Edits to a minibinder against a thioesterase superfamily protein

The target was a thioesterase superfamily protein from Pseudomonadota, possibly a single domain of it.

Target sequence: MPINNKQLQSHPINAEYSIEVPFFDLDPMQIVWHGNYIKYFEEARCQLLRKIDYDYPQMKASGYYWPIIDIRVKYVNPARYGQKLRCIATLKECENRLLIDYRIEDQATGKKLSKGHSIQVAVTADEFEMQLISPIVLSQKLEAYYASL

Starting binder, 74 residues: SSKAAELKSLMRQIMMLFMRVYEEYPGEPASEPVFKLDLPGGISLEFYAPESISEEDKREFKELARKYQEVQNQ

Folding the sequences together gives this model.
């Protein structure tokens, strides 16, 4: 039975990436650090995709690229250098796109630092054609994941 | 380019102000963002400031965001 968005929301799939923010530095690296929230999202996304056995090598092997077409980042509380954080990625939609929600929290206190999402759509590797319905391989990976629990 | 350098400088100023206001204004973030930036490539950034932020510092935030958008649209 193909996995749909309602099943994802009823039986969430999520993954976590642990982050230690390096000590404060006033040079141009501060700009990179604000952009590193996107990098933290990406690391958590990689953990999530590995969990369902559909990380970038498996995507390529299946004949699809999955470019990111949207990213939203909400800066709620600043991260400080030396702070230990965790980023949690949750798969929200699979039918027409990969919609992944993120949150970044202080690891010790649970204080919310950031929230956001990313959207990926499948594109055929050979003809570069965007797929309005996600490839069946994604549903197969999700079914296998749920069967393994 | 000078546009890219200016955008990096403005974003640094935004991030420094974001950190500073949480040192100056204790309390929880506001329920609504102080501003939103849309970047190329489908990237959207929203910044929240402490609820207790002064109107002067809030205007500084919004002015940096306005300048960023102005340079971006050049």
């Amino acid at each position: 039975m193909p996995i749909n968005n309602k099943q994802l929301q009823s039986h969430p799939i999520n993954a976590e990436y642990s982050i230690e923010v390096p000590f404060f530095d006033l040079d141009p690296m501060q700009i990179v650090w604000h952009g590193n929230y996107i990098k933290y999202f990406e690391e958590a996304r990689c953990q999530l995709l590995r969990k369902i056995d559909y990380d970038y090598p498996q995507m390529k092997a299946s004949g699809y690229y999955w470019p990111i077409i949207d990213i939203r980042v909400k800066y709620v509380n600043p991260a400080r250098y030396g702070q230990k954080l965790r980023c949690i990625a949750t798969l929200k939609e699979c039918e027409n796109r990969l919609l992944i929600d993120y949150r970044i929290e202080d690891q010790a206190t649970g204080k919310k630092l950031s929230k956001g999402h990313s959207i990926q759509v499948a594109v055929t590797a050979d003809e570069f054609e965007m797929q309005l319905i996600s490839p069946i391989v994604l549903s197969q990976k999700l079914e296998a994941y749920y069967a393994s629990l | 380019s000078s546009k890219a350098a200016e955008l990096k400088s403005l974003m640094r100023q935004i991030m420094m102000l974001f950190m500073r206001v949480y040192e100056e204004y204790p309390g929880e973030p506001a329920s609504e963002p102080v501003f939103k930036l849309d970047l190329p490539g489908g990237i959207s950034l929203e910044f929240y400031a402490p609820e207790s932020i002064s109107e002067e510092d809030k205007r500084e935030f919004k002015e940096l965001a306005r300048k960023y958008q102005e340079v971006q649209n050049q």

The site comprised a target strand running from I69 to Y75, the following loop with V76, N77, P78 and R80, and a neighboring patch around I31 and H34. The binder's second strand paired with the target strand through backbone hydrogen bonds, while its first helix lay across the loop and the patch. All structures and binding changes here were computed, not measured.

1. With F18I and G42E together, the binder was predicted to bind far less avidly than the starting design. Binder F18, in the first helix, had rested against target Y75, V76, N77 and P78, and loop residue G42 had made a backbone hydrogen bond to target I71. The variant could not be placed reliably on the target. Losing the aromatic ring or the glycine's backbone freedom could have been responsible, but the edits were not separated. Both were discarded.

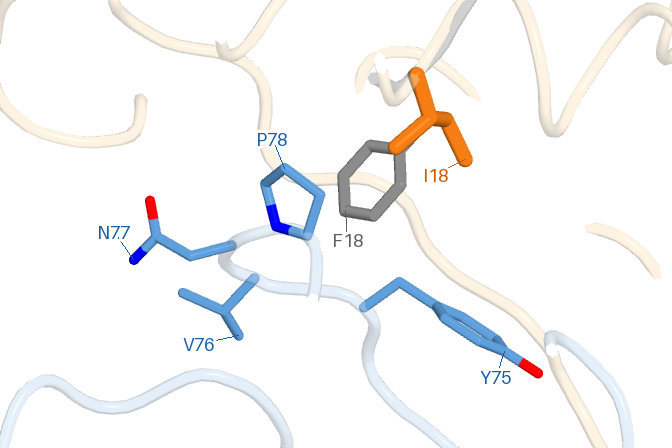
F18I is shown with the variant laid onto the earlier design's pose, the old side chain in gray, the new in orange, and target Y75, V76, N77 and P78 in blue. Each close-up shows one of several predicted models, with close polar atoms joined by dashes; some don't hold up in repeat predictions, and the text doesn't count them.

2. For F47L, the predicted binding verdict was strongly unfavorable. F47, on the binder's second strand, had lain against target Y75, and with leucine there no dependable binding pose emerged. This suggested that a branched aliphatic side chain could not replace the broad ring beside the tyrosine.

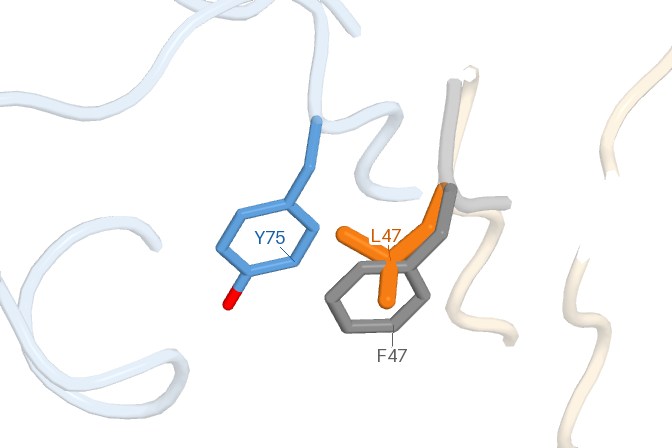
Binder edit F47L is shown with target Y75.

3. Against the running best, still the starting design, Y48M lost heavily on predicted binding. Binder Y48, also on the second strand, had touched target K74, Y75 and V76. Methionine kept the backbone hydrogen bond to Y75 but gave up K74, and binder R12 lost contact with target I31. A flexible chain probably covered this stretch less well than a flat ring.

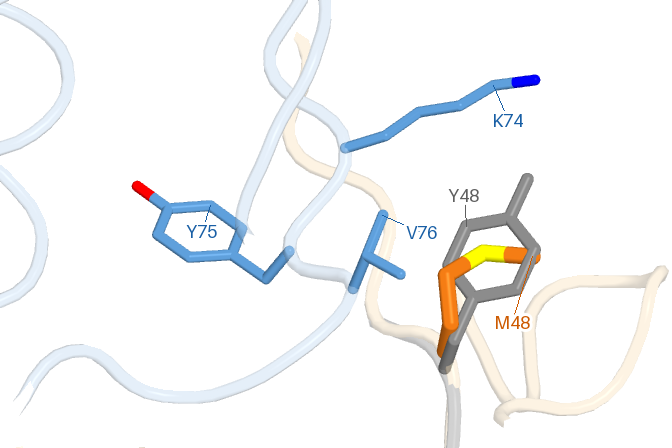
Binder edit Y48M is shown with target K74, Y75 and V76.

4. Swapped into the running best, L45E boosted predicted binding. Leucine at this second-strand position had made nonpolar contact with target V73 and Y75. Glutamate left V73, sat against target H34 and Y75, and hydrogen-bonded to both. Contact with target I31 also passed from binder R12 to M15. Histidine and tyrosine can both donate hydrogen bonds, so a carboxylate plausibly satisfied groups that leucine could not. L45E was carried forward.

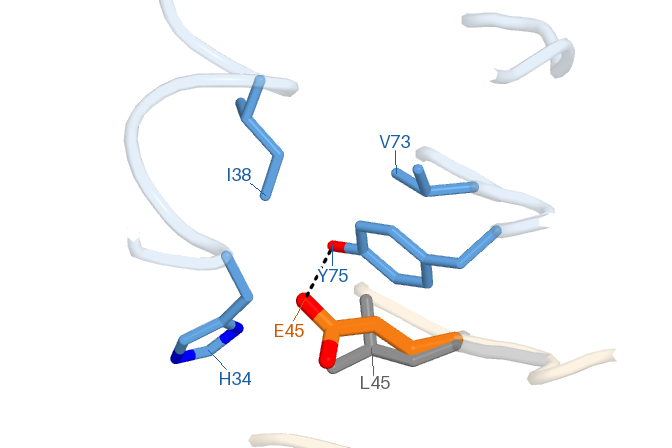
Binder edit L45E is shown with target H34, I38, V73 and Y75.

5. I43L, compared with the running best, was computed to be worse. On the binder's second strand, I43 had touched target I38, while leucine reached both I38 and I71. The added contact did not explain the loss, although leucine's weaker preference for strands may have contributed. The edit was dropped.

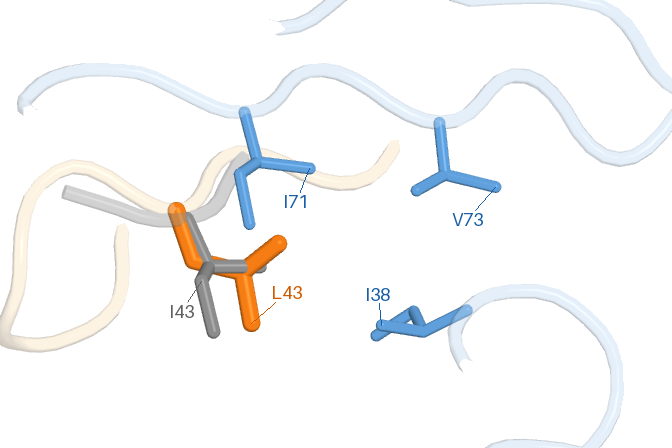
Binder edit I43L is shown with target I38, I71 and V73.

6. With E23D, the binder was expected to bind more avidly. This first-helix position formed a salt bridge with target R80 both before and after. Aspartate carries the same charge on a shorter chain and may have held the pair with less loss of freedom, though the contacts showed no difference. E23D joined L45E in the running best.

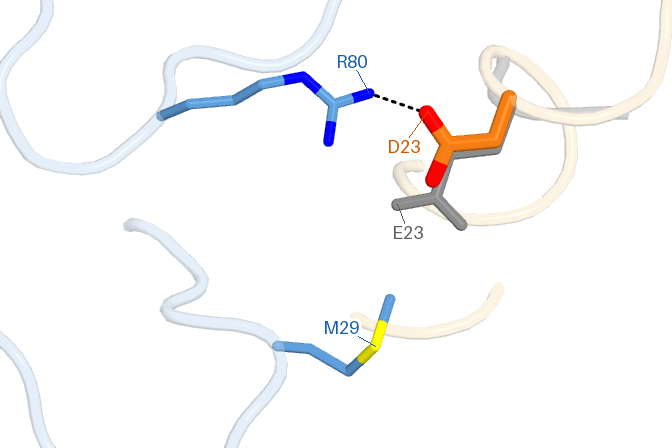
Binder edit E23D is shown with target M29 and R80.

7. For F18W with I43V, the modelled binding verdict was favorable. Binder W18 retained target Y75 through P78 and also reached Y37, whereas V43 only grazed target I38 and I71. Binder M19 gained contact with target P78, and binder K36 came near the similarly charged target R72. Binder Y22 lost its packing against target V76, and binder S44 lost a hydrogen bond to R72. The larger ring was a plausible source of the gain, but neither edit was tested alone. Both were carried forward.

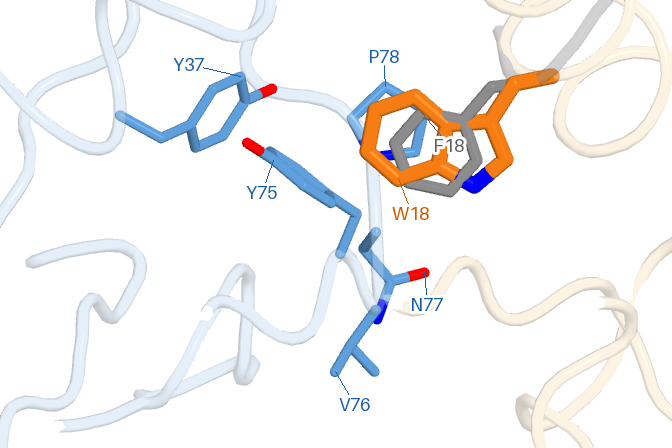
Binder edit F18W is shown with target Y37, Y75, V76, N77 and P78.

8. Against the running best, E46V with F47L lost by a wide margin on predicted binding. Binder E46 had joined the strands through backbone hydrogen bonds to target V73 and Y75 while lying beside K74, and binder F47 had met Y75. The variant's position on the target was uncertain. F47L had already been damaging alone, so the part played by E46V remained unknown.

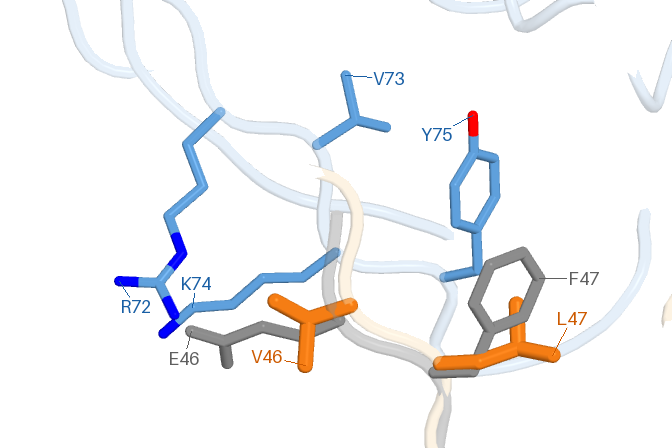
Binder edits E46V and F47L are shown with target R72, V73, K74 and Y75.

9. Introduced into the running best, Y48V impaired predicted binding. Valine kept the contacts with target K74, Y75 and V76, including the backbone hydrogen bond. Binder S44 regained its bond to target R72, while binder M16 parted from target I31. Valine suits a strand, but it probably offered these partners less surface than tyrosine had.

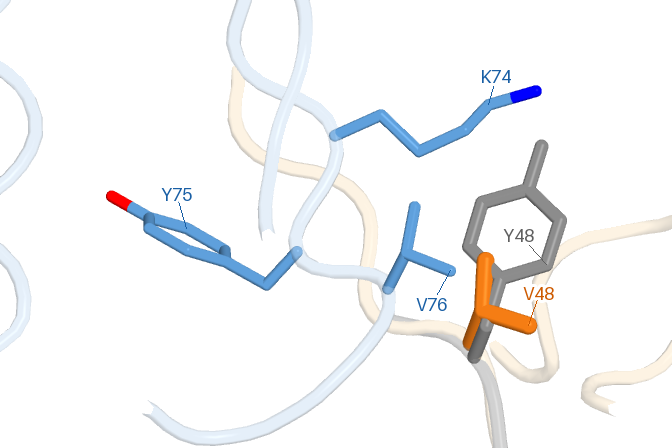
Binder edit Y48V is shown with target K74, Y75 and V76.

10. Y22A, compared with the running best, was computed to be about equivalent. In the first helix, binder Y22 had hydrogen-bonded to the backbone of target V76 and leaned on N77 and P78. Alanine kept only P78, and binder R12 picked up target M29. The tyrosine's hydrogen bond apparently added little net benefit, perhaps because water could replace it. The running best kept Y22.

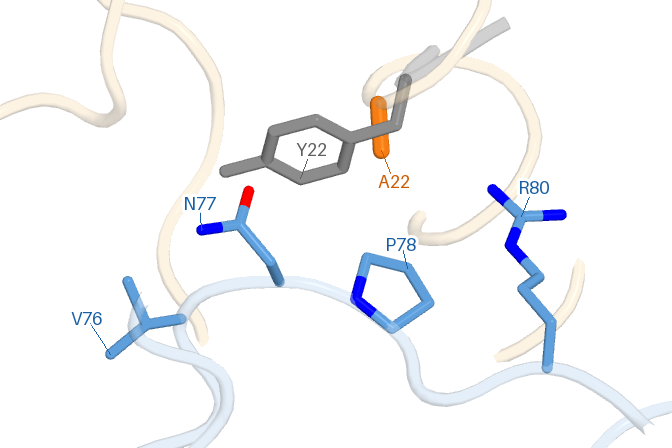
Binder edit Y22A is shown with target V76, N77, P78 and R80.

11. With E46R and F47N, the binder was predicted to bind far less avidly. No trustworthy pose remained from which to read new contacts. Arginine would have put a positive charge beside target K74, and asparagine would have replaced the ring against target Y75 with a small polar group. Either could have disturbed the strand pairing.

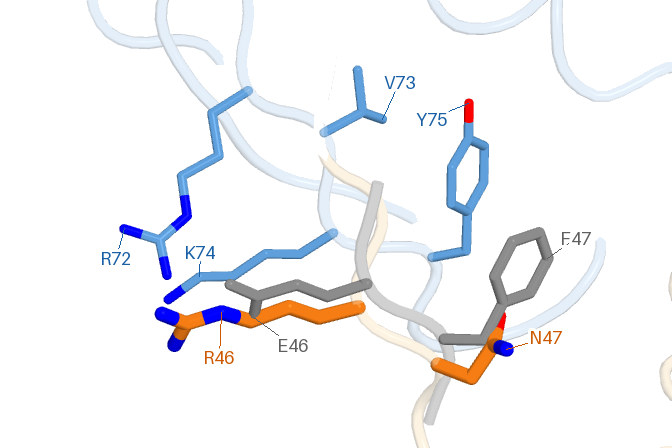
Binder edits E46R and F47N are shown laid onto the earlier design's pose, with target R72, V73, K74 and Y75.

12. For E6A with Y22A, the predicted binding verdict was neutral. Position 6, in the binder's first helix, had no consistent target contact with either side chain. A22 again kept target P78 while giving up V76 and N77. Both original side chains seemed dispensable here, but the edits brought no gain and were not kept.

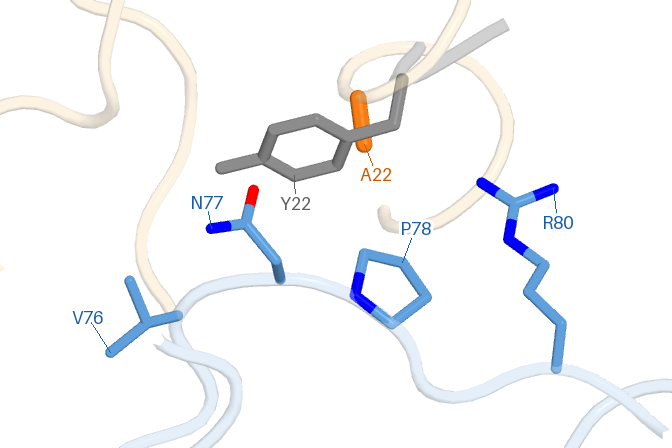
Binder edit Y22A is shown beside target V76, N77, P78 and R80.

13. Against the running best, M19Y roughly tied on predicted binding. Tyrosine at this first-helix position preserved methionine's contacts with target I31, P78 and R80 and added hydrogen bonds to the backbone of target V32 and A79. Binder E45, however, no longer nestled against target H34. That loss, or the cost of stripping water from the hydroxyl, may have offset the new bonds. M19 stayed.

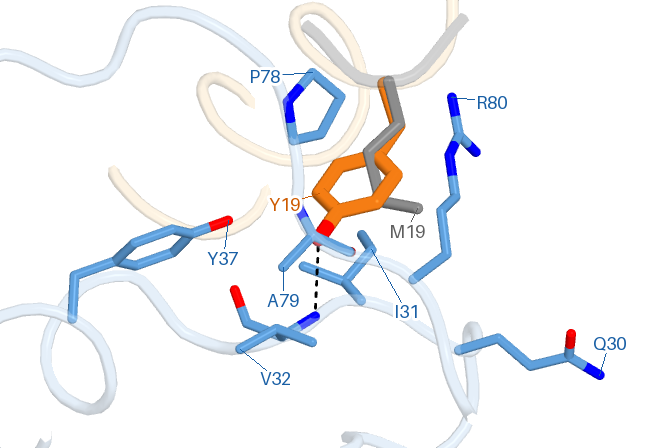
Binder edit M19Y is shown with target residues including I31, V32, P78, A79 and R80.

14. Swapped into the current running best, Y48M sharply impaired predicted binding. This time methionine retained target K74 along with Y75 and V76, so losing K74 could not be the general explanation. Binder W18 lost target Y37, binder E45 lost its packing with target H34, and binder K36 moved away from target R72. Taken with variants 3 and 9, this suggested that the tyrosine helped seat the wider interface.

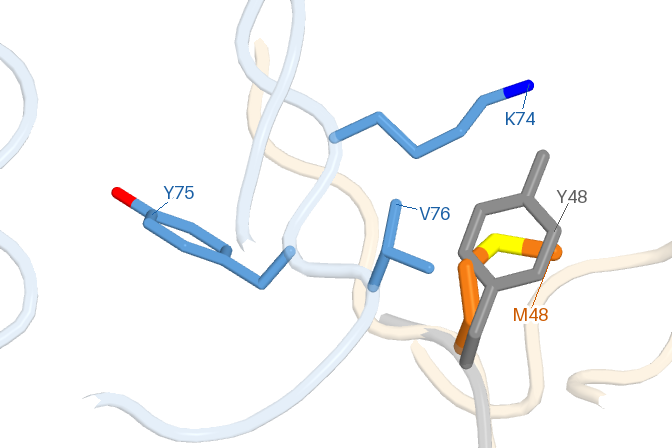
Binder edit Y48M is shown beside target K74, Y75 and V76.

15. W18R with E45L, compared with the running best, was computed to be far worse. Binder R18 hydrogen-bonded to the backbone of target Y75 and V76 and still touched P78, but lost Y37 and N77. Binder L45 returned to target V73 and Y75 without glutamate's hydrogen bonds. Among other shifts, binder R12 and M15 both left target W33. Undoing the favorable L45E probably contributed, and arginine's share could not be isolated.

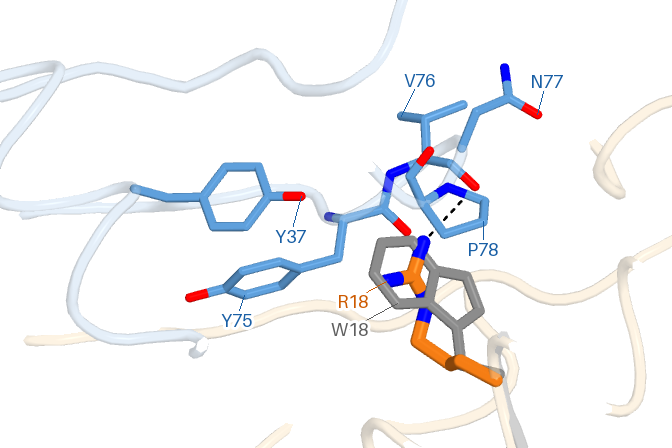
Binder edit W18R is shown with target Y37, Y75, V76, N77 and P78.

16. With P29I, the binder was expected to bind much less avidly. This binder loop position touched target V76 with either side chain. The losses appeared in the first helix, where binder M15, M16 and W18 parted from target W33, I31 and Y37, respectively. Proline restricts the backbone, so it may have held the loop in a shape that positioned the helix.

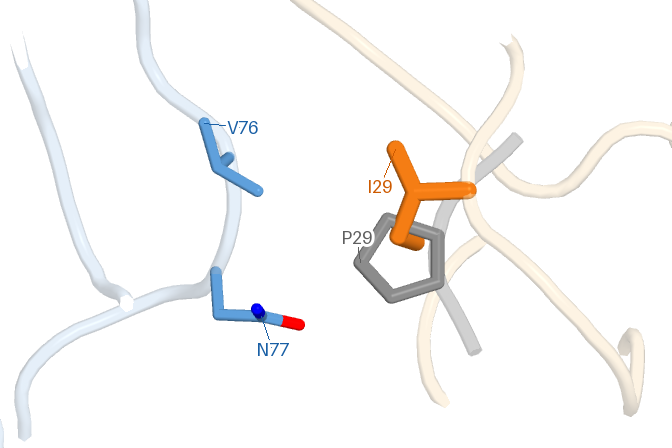
Binder edit P29I is shown with target V76 and N77.

17. For R12A with Y22A, the computed binding verdict was strongly unfavorable. Binder R12, in the first helix, had formed a salt bridge with target D27 and lain against W33, whereas A12 merely brushed target M29. A22 again held only target P78. Binder K8 and M11 also lost W33, and binder M16 lost target I31, despite some new contacts elsewhere. Since Y22A alone had been neutral, removing the arginine was the likely cause.

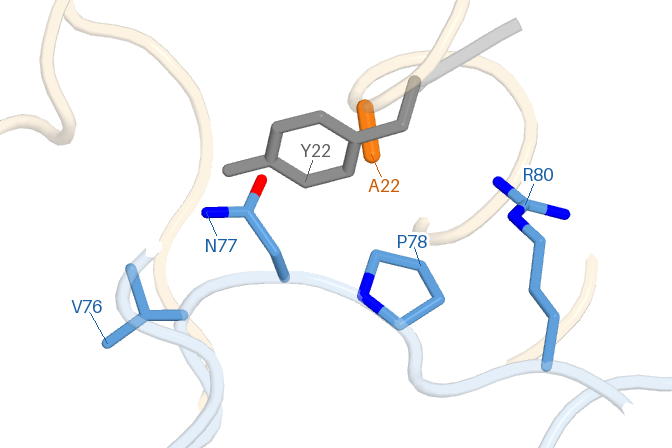
Binder edit Y22A is shown near target V76, N77, P78 and R80.

18. Against the running best, F47A lost heavily on predicted binding. Alanine still touched target Y75, but among other shifts binder R12 lost target W33 and binder W18 lost target Y37. Every variant lacking F47 had fared far worse, suggesting that its ring both covered Y75 and supported the surrounding interface.

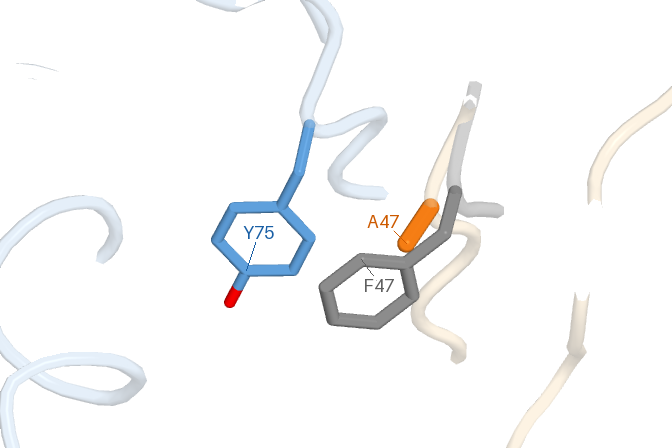
Binder edit F47A is shown with target Y75.

The overall best was variant 7, carrying F18W, E23D, I43V and L45E. It was predicted to bind far better than the starting design, and its interface was modelled with confidence.

Final sequence: SSKAAELKSLMRQIMMLWMRVYDEYPGEPASEPVFKLDLPGGVSEEFYAPESISEEDKREFKELARKYQEVQNQ

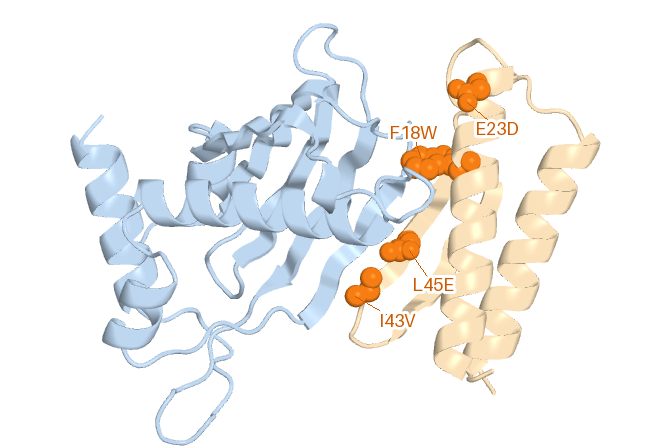
The whole final complex is shown with the target in pale blue, the binder in pale orange, and side chains that differ from the start as orange spheres.

The predictions favored a binder that paired a strand with target I71, V73 and Y75 and surrounded Y75 with aromatic side chains, namely binder F47, Y48 and W18. The tryptophan's benefit was seen only together with V43. They also favored polar partners at specific places: binder E45 for target H34 and Y75, the short acid D23 for target R80, and probably R12 for target D27 and W33. Proline was preferred at binder loop position 29.

Binder positions 6 and 22 tolerated alanine and position 19 tolerated tyrosine, whose extra hydrogen bonds brought no predicted gain. The changes to avoid, by these predictions, were nonaromatic replacements at binder 47 or 48, leucine at 43 or 45, and isoleucine at 29. Removing the ring at 18 or the arginine at 12 also looked costly, though only paired edits tested those losses.